# Testing replacements in a nanobody against S23 ribosomal protein

The target is the S23 ribosomal protein of Desulfofervidus auxilii: MAWRHLKNLKGKRNCFSINVPTFQRVNVHKEGKEEMEKGKYGQIKHFTDIEAWKLGREIRKSIYTLVKTLPNEEKYNLNSQMRRAAISTTANIAEGYGRYHYQENIQFCRQSRGSMYEMQDHLITCLDEGYITKEDYDRMYSLTKNAIRAINGYIKLLQRQQQAERERETENRK

The starting nanobody, numbered sequentially rather than by an antibody scheme: QVQLQESGGGLVQPGGSLRLSCAASGTSVSKTTMGWYRQAPGKERELVASINSDGVTRYAESVEGRFTISRDNVKNTLYLQMNSLKPEDTAMYYCRDIDTKSWGQGTQVTVSS

Predicted starting complex, target first:
Amino acid sequence: MAWRHLKNLKGKRNCFSINVPTFQRVNVHKEGKEEMEKGKYGQIKHFTDIEAWKLGREIRKSIYTLVKTLPNEEKYNLNSQMRRAAISTTANIAEGYGRYHYQENIQFCRQSRGSMYEMQDHLITCLDEGYITKEDYDRMYSLTKNAIRAINGYIKLLQRQQQAERERETENRK
Amino acid sequence: QVQLQESGGGLVQPGGSLRLSCAASGTSVSKTTMGWYRQAPGKERELVASINSDGVTRYAESVEGRFTISRDNVKNTLYLQMNSLKPEDTAMYYCRDIDTKSWGQGTQVTVSS
């Protein structure tokens, strides 16, 4: 198929004035979009496959248990804020996944990361006020640290895929 | 005005048991979140166990399975049953009404061979 020779032409120092990617674009528009979406996420088939989401789910489950032991005076303050931050951790990843554009997805991932850092601040408050044990603090802090590392990795993946898409679009215009 | 008075501390051999009591007035131990804390020399005061108004408990990992927090609503008293005591449990133990941030004066527990 002449399409497979296009990649070889880039490596063969062949100087053609004809833009083969434009020809390919007409045939592959629908297929290329589907292939780009698959390559866009690699082996991710749903937002529940995203490691940062899985870790965010563990944070959310742990926080919903932890807040049950907070004193009554925190019910509408720290308790409520912790639950909201925990929900935001997973919800923003899921919403970003549903967006078509890489930049939108990345922005939602940054919001999720912000909620992970907010949770670290709430955990410090819980420790300072004597609401949780040092062991509880260390365990939860480690979980948020792992989630932050995972979301940073996912953002880098999306940024690489965004750059690759821009390069293909620039190539096709030539 | 919340007043909390601890008792039941003392000297005990490793593997022994003690029961700490905290008599409360000006608050109801069943309607607030109550906790036991301890402070060893040179260390920060740390949460050992807590119990909220719904009866949900929390324990430090170092004491889980050995210590039990409970309360008697009639006597308005909080308890800490401490079993299988270790030298590492040596500390001043404090009762706290966590909602009001009120502290007792503490009772010394010393675990020594």
């Amino acid at each position: 198929m002449a399409w497979r020779h296009l990649k070889n032409l880039k490596g063969k120092r062949n100087c053609f004035s004809i833009n083969v990617p434009t020809f390919q674009r007409v045939n592959v528009h629908k297929e290329g979009k589907e292939e780009m979406e698959k390559g866009k996420y690699g082996q991710i088939k749903h937002f529940t496959d995203i490691e940062a989401w899985k870790l965010g789910r563990e944070i959310r489950k742990s926080i919903y248990t932890l807040v049950k032991t907070l004193p009554n005076e925190e019910k509408y303050n720290l308790n409520s804020q912790m639950r909201r931050a925990a929900i935001s951790t997973t919800a923003n990843i899921a919403e970003g996944y549903g967006r078509y554009h890489y930049q939108e997805n990345i922005q939602f991932c940054r919001q999720s990361r912000g909620s992970m850092y907010e949770m670290q601040d709430h955990l410090i408050t819980c420790l300072d006020e004597g609401y949780i044990t040092k062991e509880d603090y260390d365990r939860m802090y480690s979980l948020t640290k792992n989630a932050i590392r995972a979301i940073n990795g996912y953002i880098k993946l999306l940024q690489r895929q965004q750059q690759a898409e821009r390069e293909r679009e620039t190539e096709n215009r030539k | 005005q919340v007043q909390l008075q601890e008792s039941g501390g003392g000297l005990v051999q490793p593997g022994g048991s003690l029961r700490l009591s905290c008599a409360a007035s000006g608050t109801s131990v069943s309607k607030t979140t109550m906790g036991w804390y301890r402070q060893a020399p040179g260390k920060e005061r740390e949460l050992v166990a807590s119990i909220n108004s719904d009866g949900v408990t929390r324990y430090a990992e170092s004491v889980e399975g050995r210590f039990t927090i409970s309360r008697d609503n009639v006597k308005n008293t909080l308890y800490l049953q401490m079993n299988s005591l270790k030298p590492e449990d040596t500390a001043m133990y404090y009762c706290r009404d966590i909602d009001t941030k009120s502290w007792g004066q503490g009772t010394q527990v010393t675990v020594s061979s």

Every structure and outcome here is computed, and none has experimental confirmation.

## Candidate 1: S53Q, V56A, I98K

What S53Q, V56A and I98K do to predicted binding is weaken it greatly relative to the starting design, our reference. In the reference, binder Val56 rests against target Thr69, binder Ile98 lies against target Pro71 and Tyr131, and binder Ser53 has no steady partner. The candidate cannot be placed reliably, and no single replacement can be blamed.

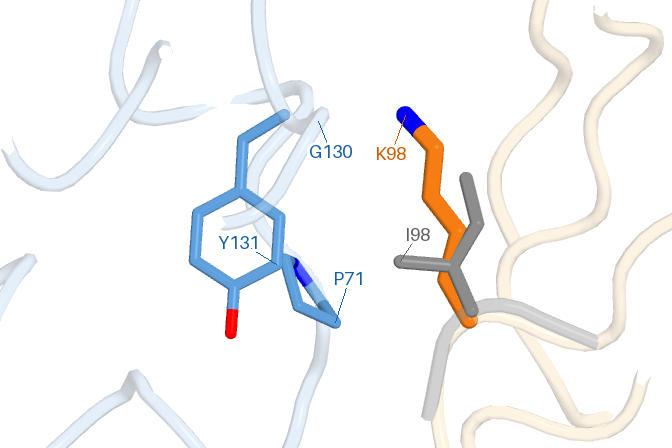
I98K laid onto the reference pose near target Pro71 and Tyr131, with the old side chain gray, the new one orange and target residues blue. Dashes in these pictures mark polar contacts in a single prediction; the discussion ignores those that don't recur across predictions.

## Candidate 2: T33R, R58T, Y59N

With T33R, R58T and Y59N, this binder is predicted to grip the target far worse. Binder Thr33 touches target Pro71, while binder Arg58 hydrogen-bonds to target Thr69 and the Leu66 backbone and forms a salt bridge with Asp136. Threonine lacks arginine's reach and charge, but without a dependable pose the cause stays open.

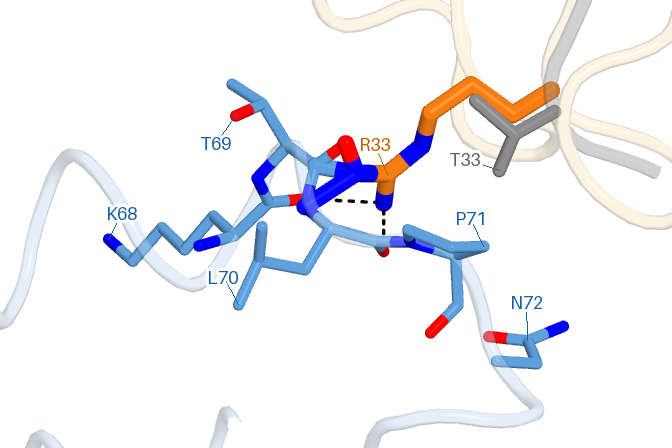
T33R beside target Thr69, Leu70 and Pro71.

## Candidate 3: K101N

The K101N variant is expected to bind more weakly than the reference. Binder Lys101 in CDR3 forms a salt bridge with target Glu129, whereas the shorter, neutral asparagine finds no lasting partner. Binder Arg58 also loses its packing against target Ile132. The charge pair probably contributes, and Lys101 stays.

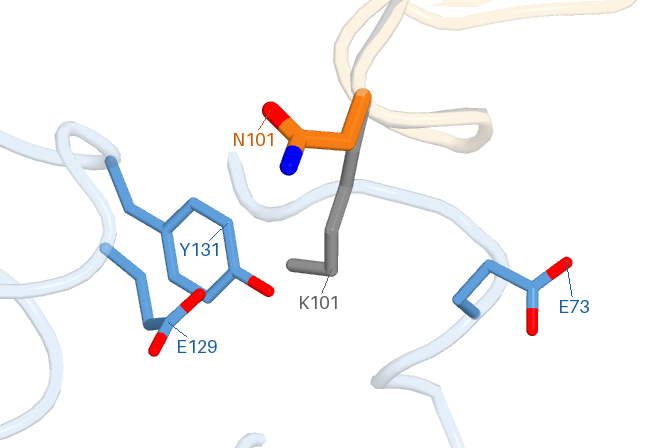
K101N near target Glu73, Glu129 and Tyr131.

## Candidate 4: I98D, D99L, K101H

The set I98D, D99L and K101H is worth a look, because it severely impairs modelled binding. No trustworthy pose emerges. These CDR3 replacements put a carboxylate where binder Ile98 meets target Pro71 and Tyr131, and remove the lysine paired with target Glu129. A more negative loop may suit this acidic neighbourhood poorly.

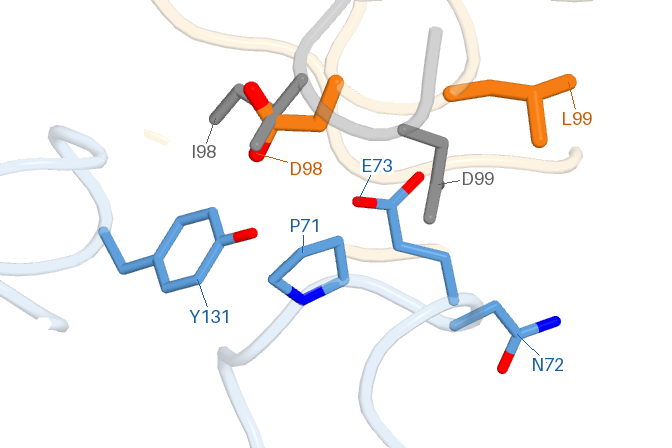
D99L and I98D laid onto the reference pose near target Pro71, Glu73 and Tyr131.

## Candidate 5: R96L

What R96L does to computed binding is weaken it sharply. Binder Arg96 in CDR3 hydrogen-bonds to the backbone of target Glu129. A leucine side chain cannot make that bond, and the binder's placement becomes uncertain, suggesting that the arginine acts as an anchor.

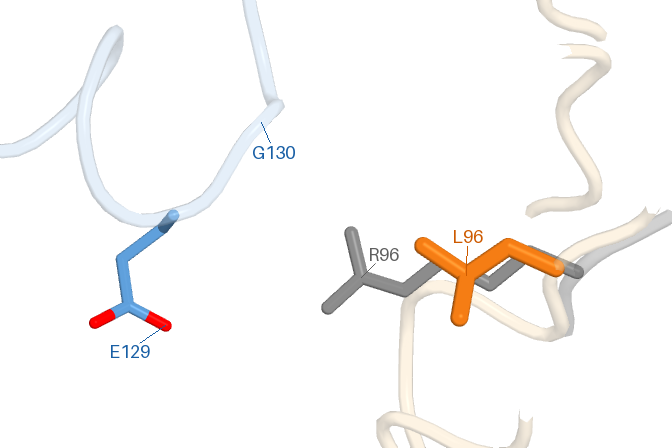
R96L beside target Glu129 and Gly130.

## Candidate 6: T33Q, N52Y, D99I

With T33Q, N52Y and D99I, the predicted grip is much worse. In the reference, binder Asn52 hydrogen-bonds to the backbone of target Lys68, and binder Thr33 and Asp99 touch target Pro71. A bulky tyrosine may not fit where asparagine does, though no reliable pose is available to check this.

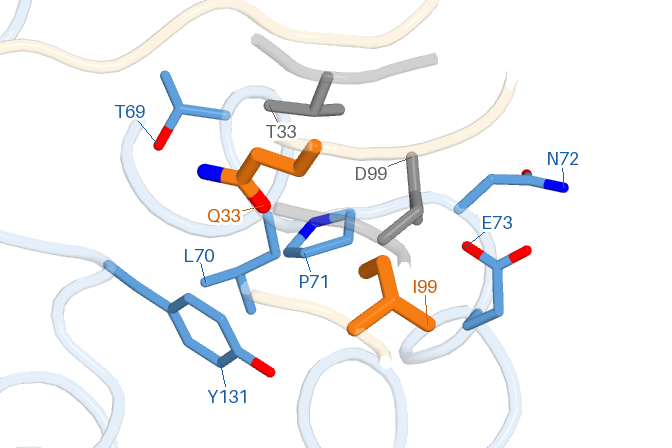
D99I and T33Q around target Pro71, Asn72 and Glu73.

## Candidate 7: V56L, Y59L, R96H

The V56L, Y59L and R96H variant is expected to bind far more weakly than the reference. Its placement is unresolved. Losing binder Arg96 could suffice, as candidate 5 suggests, so we learn little about the larger Leu56 beside target Thr69.

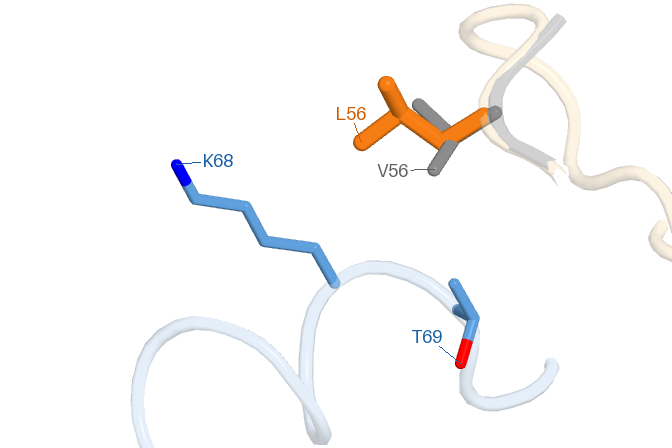
V56L next to target Lys68 and Thr69.

## Candidate 8: D99L

D99L deserves a look, because it impairs predicted binding. Binder Asp99 sits against target Pro71 and Asn72 and hydrogen-bonds to the backbone of Asn72 and Glu73. Leucine yields no convincing pose, plausibly because its side chain cannot accept hydrogen bonds from this target segment.

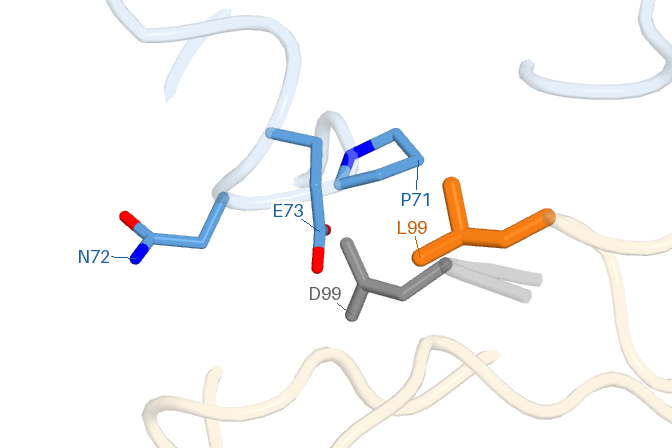
D99L by target Pro71, Asn72 and Glu73.

## Candidate 9: R58Q, D99E, K101L

What R58Q, D99E and K101L do to modelled binding is weaken it greatly. The binder gives up the positive partners of target Asp136 and Glu129 while lengthening its acidic side chain at 99. Losing both salt bridges may contribute, although the new contacts cannot be established.

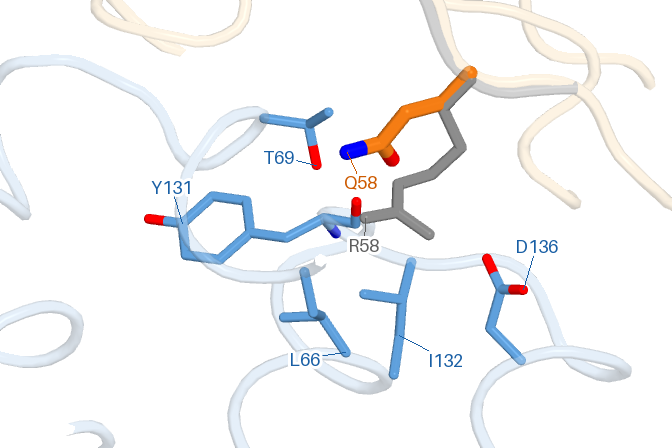
R58Q laid onto the reference pose near target Leu66, Thr69 and Asp136.

## Candidate 10: T33Q, R58L, D99N

With T33Q, R58L and D99N, the binder is computed to hold the target far less well. Leucine at 58 offers no polar group to target Thr69 or Asp136, and the other replacements alter two neighbours of target Pro71. The pose is uncertain and the effects are inseparable.

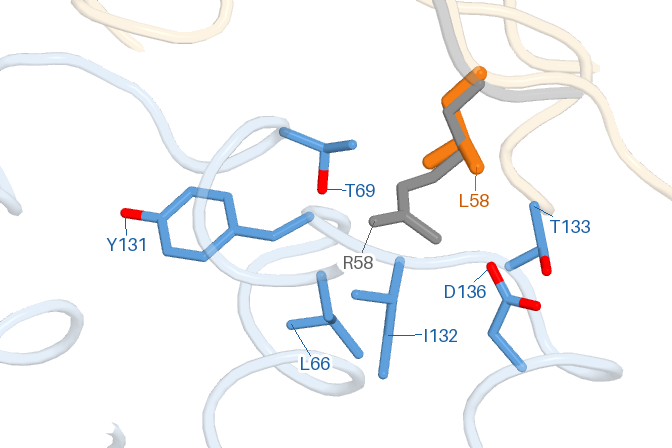
R58L among target Thr69, Ile132 and Asp136.

## Candidate 11: T57H, D99E, K101G

The T57H, D99E and K101G variant is predicted to bind much more weakly than the reference. Binder Thr57 only grazes target Thr69, while glycine at 101 cannot pair with target Glu129. That loss echoes candidate 3, but no dependable pose explains the larger drop.

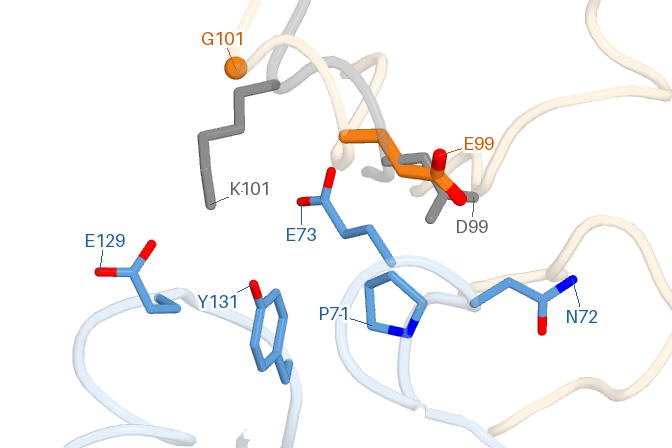
D99E and K101G near target Asn72, Glu73 and Glu129.

## Candidate 12: R58H, Y59L, K101Y

The combination R58H, Y59L and K101Y merits attention, because it reduces predicted binding. Largely neutral rings replace the binder's charged partners for target Asp136 and Glu129. Poorer charge pairing is a reasonable guess, though the candidate cannot be positioned with confidence.

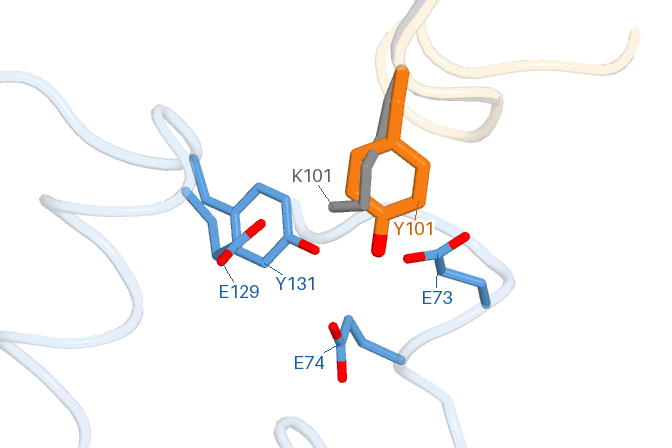
K101Y laid onto the reference pose near target Glu73, Glu74 and Glu129.

## Candidate 13: S53Q, D54E, V56A

What S53Q, D54E and V56A do to predicted binding is strengthen it, and this candidate becomes the reference. In CDR2, Ser53 and Asp54 have no steady target contact. The longer Gln53 packs against and hydrogen-bonds to target Asn72, which binder Glu54 just brushes, while binder Ala56 still touches target Thr69.

Binder Asn52 gains a hydrogen bond to the backbone of target Leu70. Meanwhile, binder Ile98 and Asp99 let go of target Pro71, and Asp99 loses its bond to the target Asn72 backbone. The added reach of CDR2 seems to outweigh these losses. S53Q and V56A also appear in candidate 1, so a losing combination need not condemn its members.

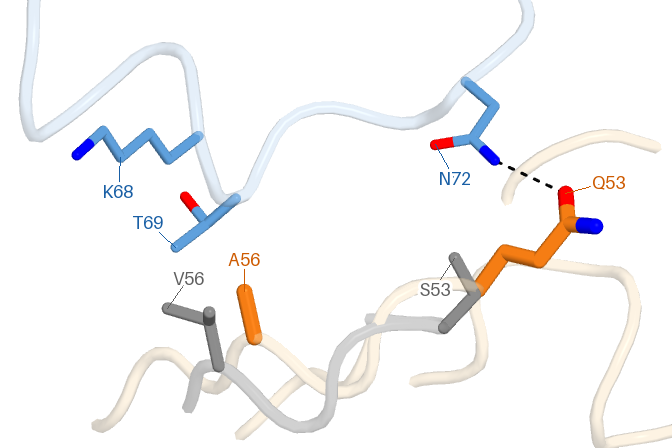
V56A and S53Q beside target Lys68, Thr69 and Asn72.

## Candidate 14: T33F, R58N, I98K

With T33F, R58N and I98K, the binder is predicted to grip better, and all three join the reference. In CDR1, Phe33 keeps threonine's contact with target Pro71 and adds Tyr131, two rings that plausibly suit an aromatic partner. Binder Lys98 extends isoleucine's contact with target Tyr131 to Pro71 and Glu73, bringing positive charge toward an acid.

Binder Asn58 gives up much of arginine's network, yet still touches target Thr69 and hydrogen-bonds to Asp136. Binder Gln53 now bonds to target Glu73 and the Asn72 backbone, and a like-charge encounter between binder Asp99 and target Glu73 disappears. No replacement earns the credit alone. All of candidate 1's replacements are now present, showing how much context matters.

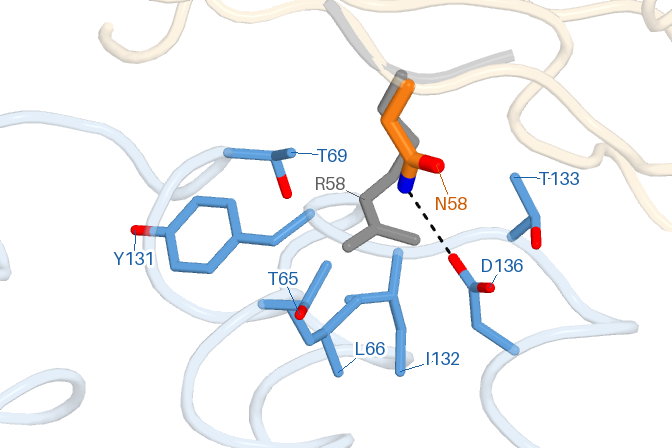
R58N among target Leu66, Thr69, Ile132 and Asp136.

## Candidate 15: F33L, N52L, Y59K

The F33L, N52L and Y59K variant is expected to bind far more weakly than the reference. It loses the aromatic ring facing target Pro71 and Tyr131, and the amide bonded to the backbone of target Lys68 and Leu70. Either loss could matter, but no credible pose shows what takes their place.

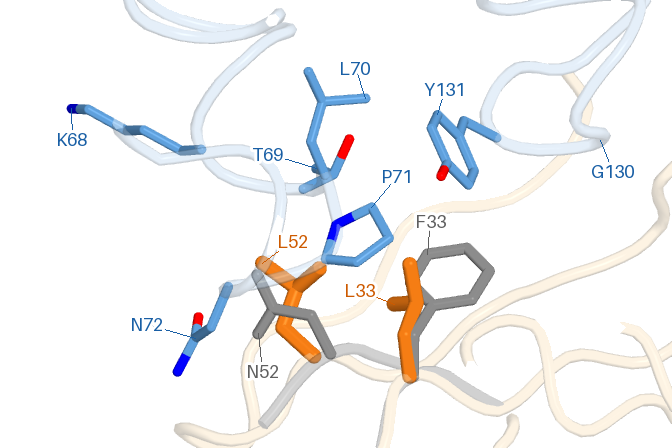
F33L and N52L laid onto the reference pose near target Lys68, Leu70, Pro71 and Tyr131.

## Candidate 16: Y59V

Y59V is worth a look, because it improves modelled binding, and it enters the reference. Both tyrosine and valine at this CDR2 position only skim target Thr133, so direct contact does not explain the gain. Nearby, binder Ser62 gains a hydrogen bond to target Glu135, suggesting an indirect effect on the framework.

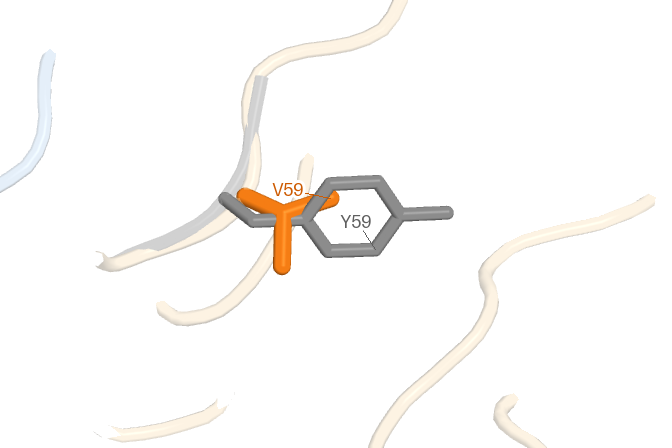
Y59V, with the previous binder laid onto the new pose and no target residue close enough to draw.

## Candidate 17: F33Y

What F33Y does to predicted binding is weaken it, so Phe33 stays. Both rings lie against target Leu70, Pro71 and Tyr131, leaving the difference unexplained by contacts. The added hydroxyl may be costly to bury against this largely nonpolar patch.

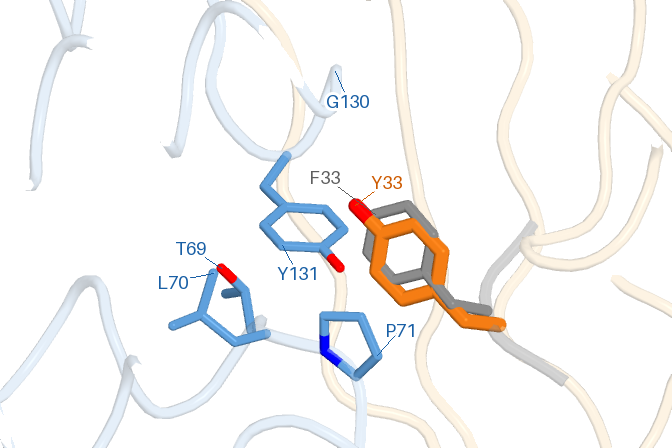
F33Y against target Leu70, Pro71 and Tyr131.

## What this target wants from a binder

The best design is candidate 16, which carries T33F, S53Q, D54E, V56A, R58N, Y59V and I98K. It has a confidently modelled interface and is predicted to bind far better than the start.

Its sequence: QVQLQESGGGLVQPGGSLRLSCAASGTSVSKTFMGWYRQAPGKERELVASINQEGATNVAESVEGRFTISRDNVKNTLYLQMNSLKPEDTAMYYCRDKDTKSWGQGTQVTVSS

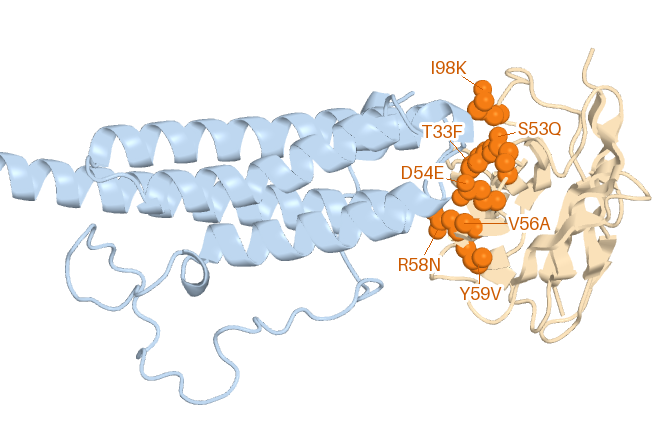
The final complex, with the target pale blue, the binder pale orange and side chains that differ from the start as orange spheres.

The predictions favor a binder that spans two target stretches, Lys68 to Glu73 and Glu129 to Asp136. Against target Leu70, Pro71 and Tyr131, they favor a nonpolar aromatic ring at binder position 33. Amides at binder 52, 53 and 58 supply hydrogen bonds to the target's backbone, Glu73 and Asp136, while binder Lys98 lies against target Pro71 and Glu73. The support for those amides and Lys98 comes only from combined replacements.

Single replacements support keeping binder Arg96 and Lys101, long positive side chains that engage target Glu129, and choosing valine over tyrosine at 59. The framework also takes part, with Tyr37 on target Gly130, Leu47 on target Ile132 and Thr133, and Ser62 on target Glu135.

The predictions disfavor removing the binder's partners for target Glu129, adding a hydroxyl to Phe33 and, at least in the starting design, placing leucine at 99.